# Nanobody mutations against a cupin barrel protein

The target is the Cupin 2 conserved barrel domain protein from Aminomonas paucivorans.

Target sequence: MEERTVRAWTRAETERREGDPHPRFPGVTLKERADGAVRVLTVRVEPDREIGTHRHEREWEIHQVLEGRGCLETEEGTFPYEPGAGTRIPPRVSHRVAAGPEGLLLLAVFAPQDASA

Starting nanobody, numbered sequentially: QVQLVESGGGLVQPGGSLRLSCVASGFTVSDYGMNWFRQAPGKEREFVAGVQPGSGRLYYADSVKGRFTVSRDDAKNTVYLQMNSLKPEDTGVYYCKRLDADTLRGLWGQGTQVTVSS

All structures and binding effects here are computed predictions, not measurements.

## Step 1: Tyr59 to Ile, Leu99 to Phe

What happens with isoleucine at binder position 59 (CDR2) and phenylalanine at 99 (CDR3)?

Prediction: The pair is predicted to be neutral, so the starting design remains the template, the best design so far. Ile59 keeps tyrosine's contact with target Pro21. Phe99, like leucine, lies against target Asp20 and Pro23, and also reaches Leu30, without a net gain.

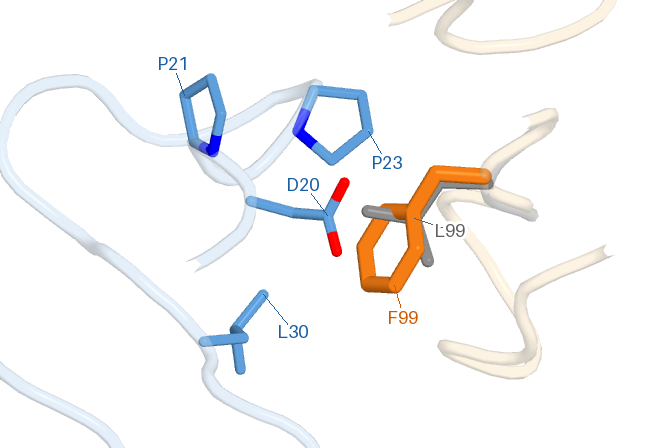
Leu99 to Phe beside target Asp20, Pro21, Pro23 and Leu30, with the old side chain gray, the new one orange and the target blue. The close-ups each come from a single predicted structure, whose polar contacts are dashed; the discussion ignores those that don't recur across predictions.

## Step 2: Ala101 to Ser

How does a hydroxyl at CDR3 position 101 fare?

Prediction: This mutation is predicted to be beneficial and enters the template. Alanine touches target Pro23, while serine also meets Arg24. A small polar group plausibly suits the edge of that charged residue.

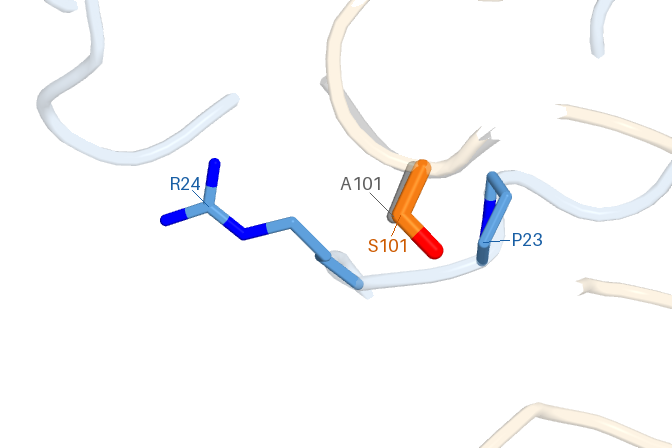
Ala101 to Ser near target Pro23 and Arg24.

## Step 3: Tyr59 to Val, Ser101 to Phe

What if position 59 shrinks to valine while 101 grows to phenylalanine?

Prediction: The variant is inferior by the score and is dropped. Both positions keep their target partners, Pro21 for 59 and Pro23 and Arg24 for 101. However, binder Arg45, Phe47 and Leu104 lose contact with target Lys31, Gly19 and His22, respectively, suggesting a shifted fit that either mutation could cause.

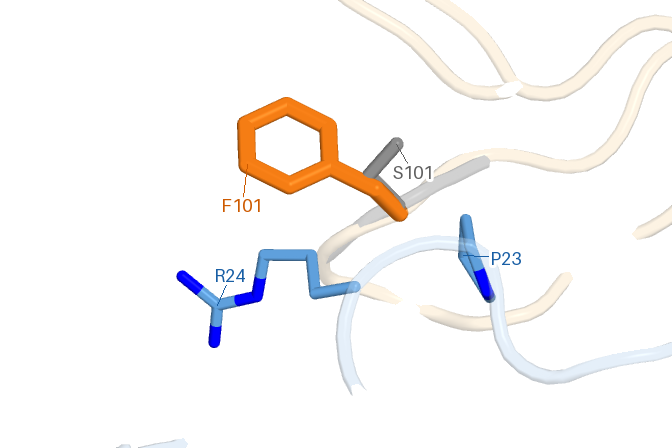
Ser101 to Phe near target Pro23 and Arg24.

## Step 4: Asn35 to Ser, Leu104 to Gln

What follows from serine at CDR1 position 35 and glutamine at CDR3 position 104?

Prediction: Together they are predicted to be severely damaging, and the template stands. No reliable binding arrangement emerges. In the template, Asn35 hydrogen-bonds to target Asp20, and Leu104 nestles against His22, Pro23, Leu30 and Leu41. Serine may be too short, or glutamine too polar for that largely hydrophobic patch.

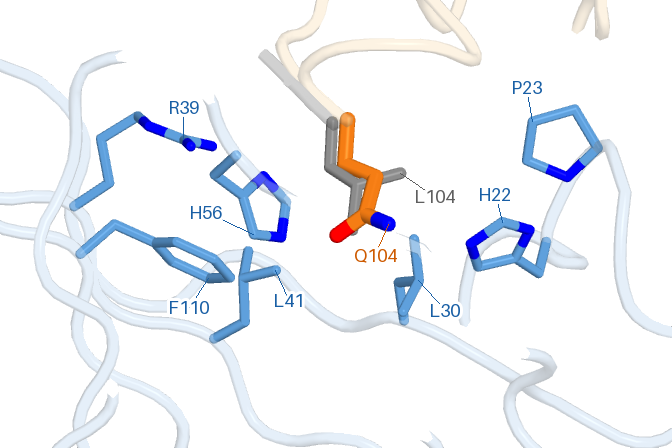
Leu104 to Gln among target His22, Pro23, Leu30 and Leu41.

## Step 5: Lys97 to Thr, Ser101 to Ala

How does CDR3 respond to threonine at 97 and alanine at 101?

Prediction: The pair is predicted to be strongly deleterious and is discarded. The nanobody's placement becomes uncertain. Ala101 already supports a defined interface in the starting design, so the likelier cause is losing the salt bridge from Lys97 to target Asp20.

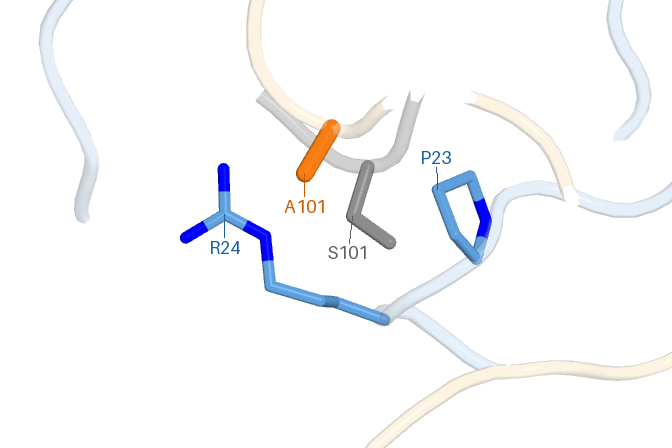
Ser101 to Ala beside target Pro23 and Arg24.

## Step 6: Tyr59 to Phe, Lys97 to Leu

What comes of phenylalanine at 59 with leucine at 97?

Prediction: This design is far inferior by the score, leaving the template unchanged. It has no dependable docking position. Phenylalanine retains the ring that rests on target Pro21, but leucine cannot balance the charge of target Asp20, which again points toward position 97.

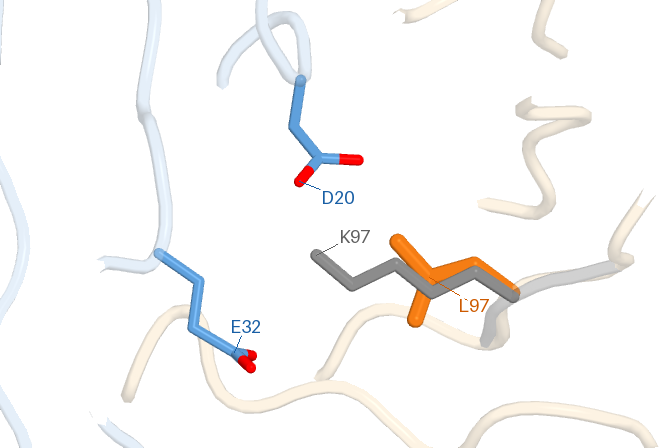
Lys97 to Leu, overlaid on the template's pose, with target Asp20 and Glu32.

## Step 7: Arg57 to Ser, Tyr59 to Phe

How does CDR2 fare with serine at 57 and phenylalanine at 59?

Prediction: The combination is predicted to be advantageous, and both mutations carry forward. Arg57 only grazes target Pro26, and serine has no lasting partner. Phe59 preserves the contact with target Pro21, so tyrosine's hydroxyl appears dispensable. These contacts neither explain the gain nor assign it to one mutation.

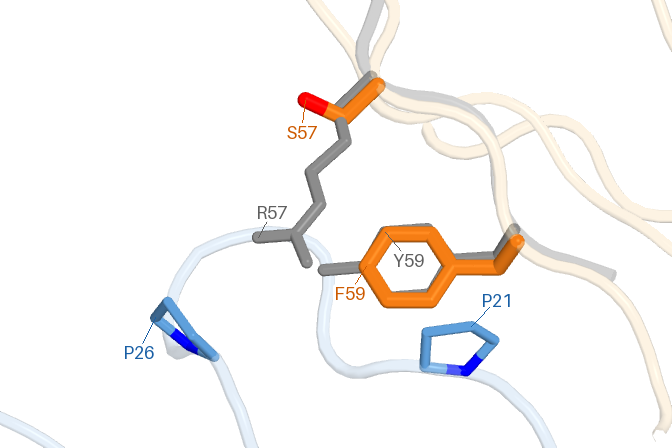
Arg57 to Ser and Tyr59 to Phe near target Pro21 and Pro26.

## Step 8: Pro53 to Val, Phe59 to Trp

What do valine at 53 and tryptophan at 59 do in CDR2?

Prediction: They are predicted to be deleterious and are not kept. Val53 retains proline's contact with target Pro23, adds a backbone hydrogen bond to it and reaches Arg24. Trp59 extends from target Pro21 to Pro26. Yet the binder framework loses links from Glu44, Arg45 and Phe47 to target Arg33, Lys31 and Gly19, which may outweigh the additions.

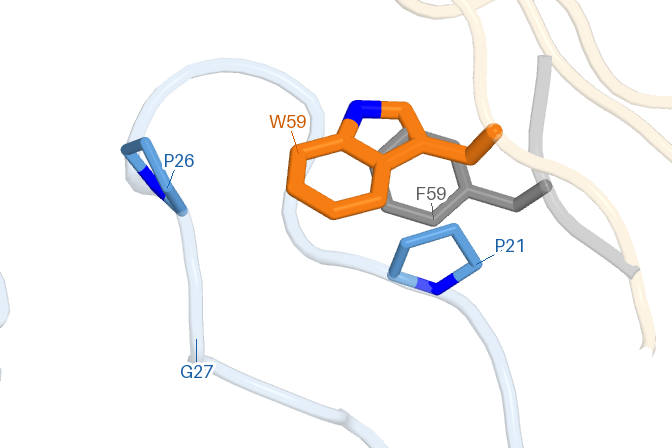
Phe59 to Trp with target Pro21, Pro26 and Gly27.

## Step 9: Lys97 to Asn, Ser101 to Ile

What is the effect of asparagine at 97 and isoleucine at 101?

Prediction: The effect is predicted to be heavily damaging, so the template stays. The complex cannot be modelled with confidence. Asparagine is polar but lacks lysine's reach and charge for target Asp20. Isoleucine's bulk beside target Pro23 and Arg24 could also contribute.

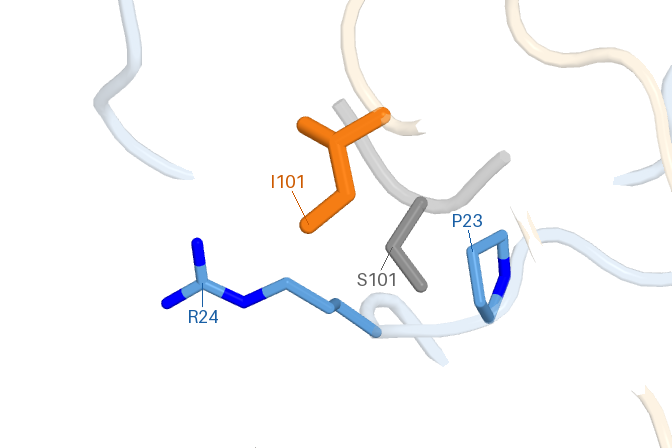
Ser101 to Ile next to target Pro23 and Arg24.

## Step 10: Gly106 to Thr

What happens when CDR3 position 106 gains a threonine side chain?

Prediction: The mutation is far inferior by the score and is rejected. Glycine only brushes target Glu32 and Asp35, whereas threonine hydrogen-bonds to Glu32. That added bond does not explain the decline. The loop may need glycine's small size or backbone freedom.

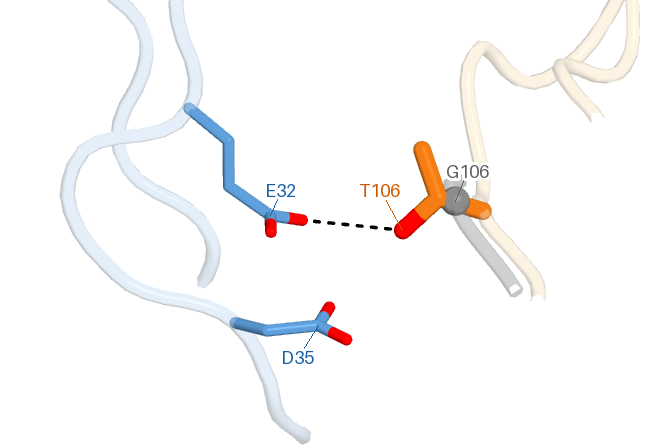
Gly106 to Thr near target Glu32 and Asp35.

## Step 11: Asn35 to Tyr, Thr103 to Tyr

How do tyrosines at CDR1 position 35 and CDR3 position 103 fare?

Prediction: They are predicted to be highly deleterious, and neither is retained. No trustworthy pose results. In the template, Asn35 bonds to target Asp20, and Thr103 makes a backbone hydrogen bond with target Arg39. A large ring at either site could crowd these close approaches.

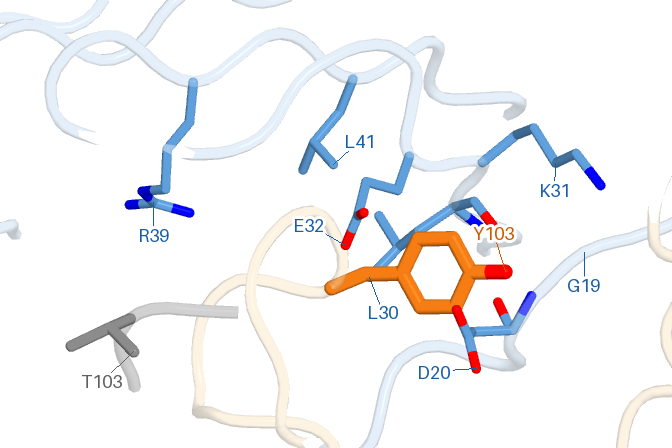
Thr103 to Tyr, overlaid on the template's pose, with target residues including Asp20, Leu30, Arg39 and Leu41.

## Step 12: Gln52 to Leu, Leu104 to Thr

What if CDR2 takes leucine at 52 and CDR3 takes threonine at 104?

Prediction: The variant is much inferior by the score and is set aside. Its binding mode is unresolved. Leucine cannot reproduce the hydrogen bond from Gln52 to the backbone of target His22, and threonine offers less hydrophobic surface to target Leu30 and Leu41. Either loss could matter.

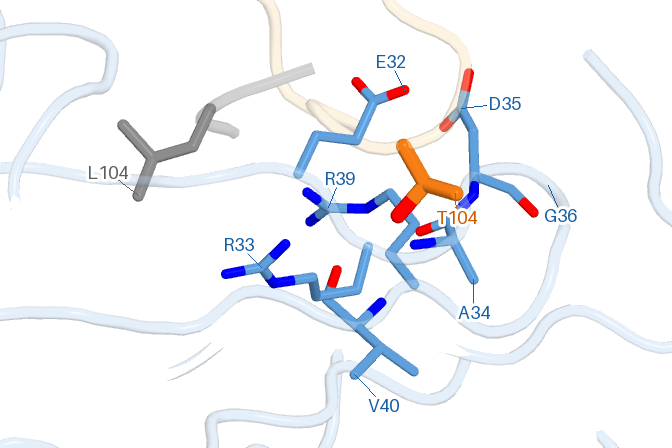
Leu104 to Thr, overlaid on the template's pose, with target residues including Glu32, Asp35 and Arg39.

## Step 13: Gln52 to Pro

What does proline alone do at position 52?

Prediction: It is predicted to be severely damaging, and Gln52 stays. Glutamine bonds to the target His22 backbone and leans against Pro23, while proline makes no persistent contact. This suggests that glutamine is an anchor, though proline may also distort CDR2.

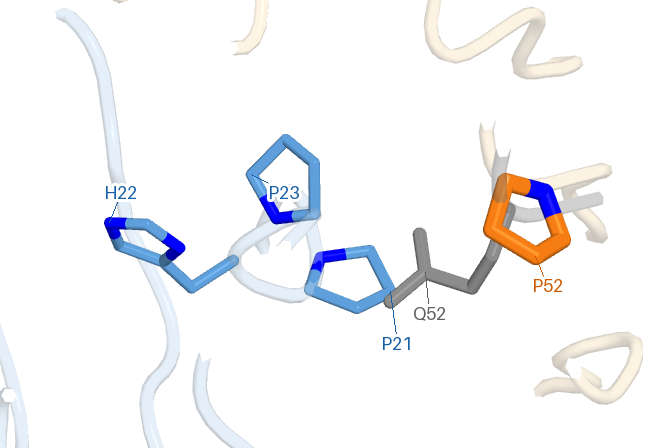
Gln52 to Pro near target Pro21, His22 and Pro23.

## Step 14: Gly33 to Ala, Ser57 to Arg

How does the design respond to alanine at CDR1 position 33 and arginine at 57?

Prediction: It is superior by the score and becomes the template. Alanine's methyl group meets target Pro23, where glycine has no stable contact. Neither serine nor arginine at 57 holds on to the target. The new nonpolar contact is a plausible explanation, although Ala33 is not tested alone.

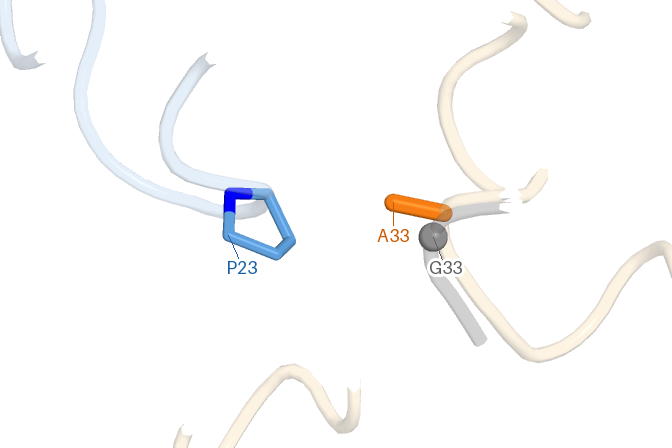
Gly33 to Ala beside target Pro23.

## Step 15: Gly54 to Lys

What does lysine do at CDR2 position 54?

Prediction: It is predicted to be tolerated, with no clear gain, so the template keeps glycine. Neither residue engages the target steadily, and the added charge probably faces solvent.

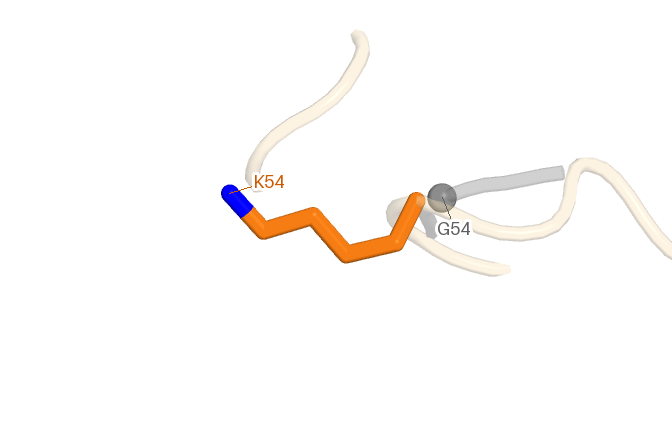
Gly54 to Lys, with no target residue close enough to draw.

## Step 16: Leu99 to Pro, Gly106 to Ala

What results from proline at 99 and alanine at 106 in CDR3?

Prediction: The pair is predicted to be strongly deleterious and is not adopted. The nanobody finds no convincing placement. Proline may bend the loop and disrupt leucine's contacts with target Asp20 and Pro23. Alanine, like threonine earlier, may restrict the backbone near target Glu32 and Asp35.

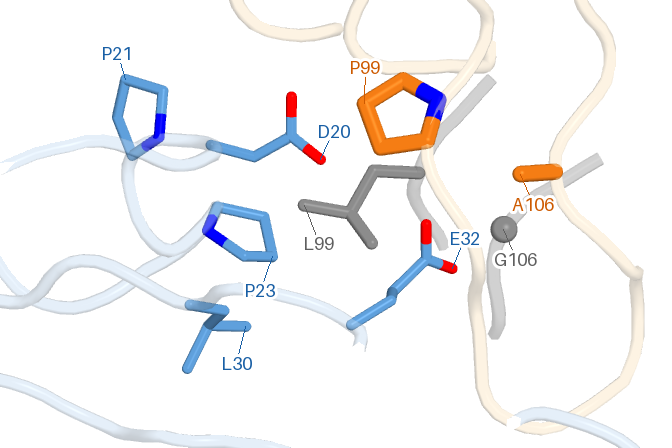
Leu99 to Pro and Gly106 to Ala with target Asp20, Pro21, Pro23, Leu30 and Glu32.

## The resulting design

The best design comes from step 14. It differs from the start by Gly33 to Ala, Tyr59 to Phe and Ala101 to Ser, and is far superior by the score, with a confidently modelled interface.

Final sequence: QVQLVESGGGLVQPGGSLRLSCVASGFTVSDYAMNWFRQAPGKEREFVAGVQPGSGRLFYADSVKGRFTVSRDDAKNTVYLQMNSLKPEDTGVYYCKRLDSDTLRGLWGQGTQVTVSS

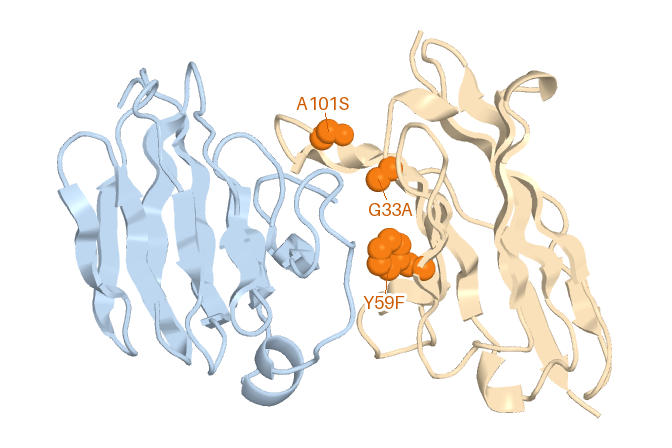
The whole complex, with the target pale blue, the binder pale orange and side chains that differ from the start as orange spheres.

## What does this target want from a binder?

The predictions favor a close fit around the target loop from Asp20 to Arg24. Target Asp20 takes a positive charge from binder Lys97 and a hydrogen bond from Asn35, while the target His22 backbone bonds to Gln52. The target's prolines suit nonpolar partners: binder Phe59 at Pro21, and Ala33, Pro53 and Leu99 at Pro23. Small, polar Ser101 is favored beside target Arg24, which pairs with binder Asp102.

Beyond that loop, binder Leu104 covers target Leu30 and Leu41, and Arg105 pairs with target Asp35 and Glu59. Framework residues Phe37, Glu44, Arg45, Phe47 and Trp108 extend the modelled interface.

The predictions argue against replacing binder Gln52 or Gly106. They also disfavor removing the charge at 97, replacing Asn35, making 104 polar or enlarging 101, although that evidence comes from paired mutations. Extra contacts alone do not guarantee better predicted binding.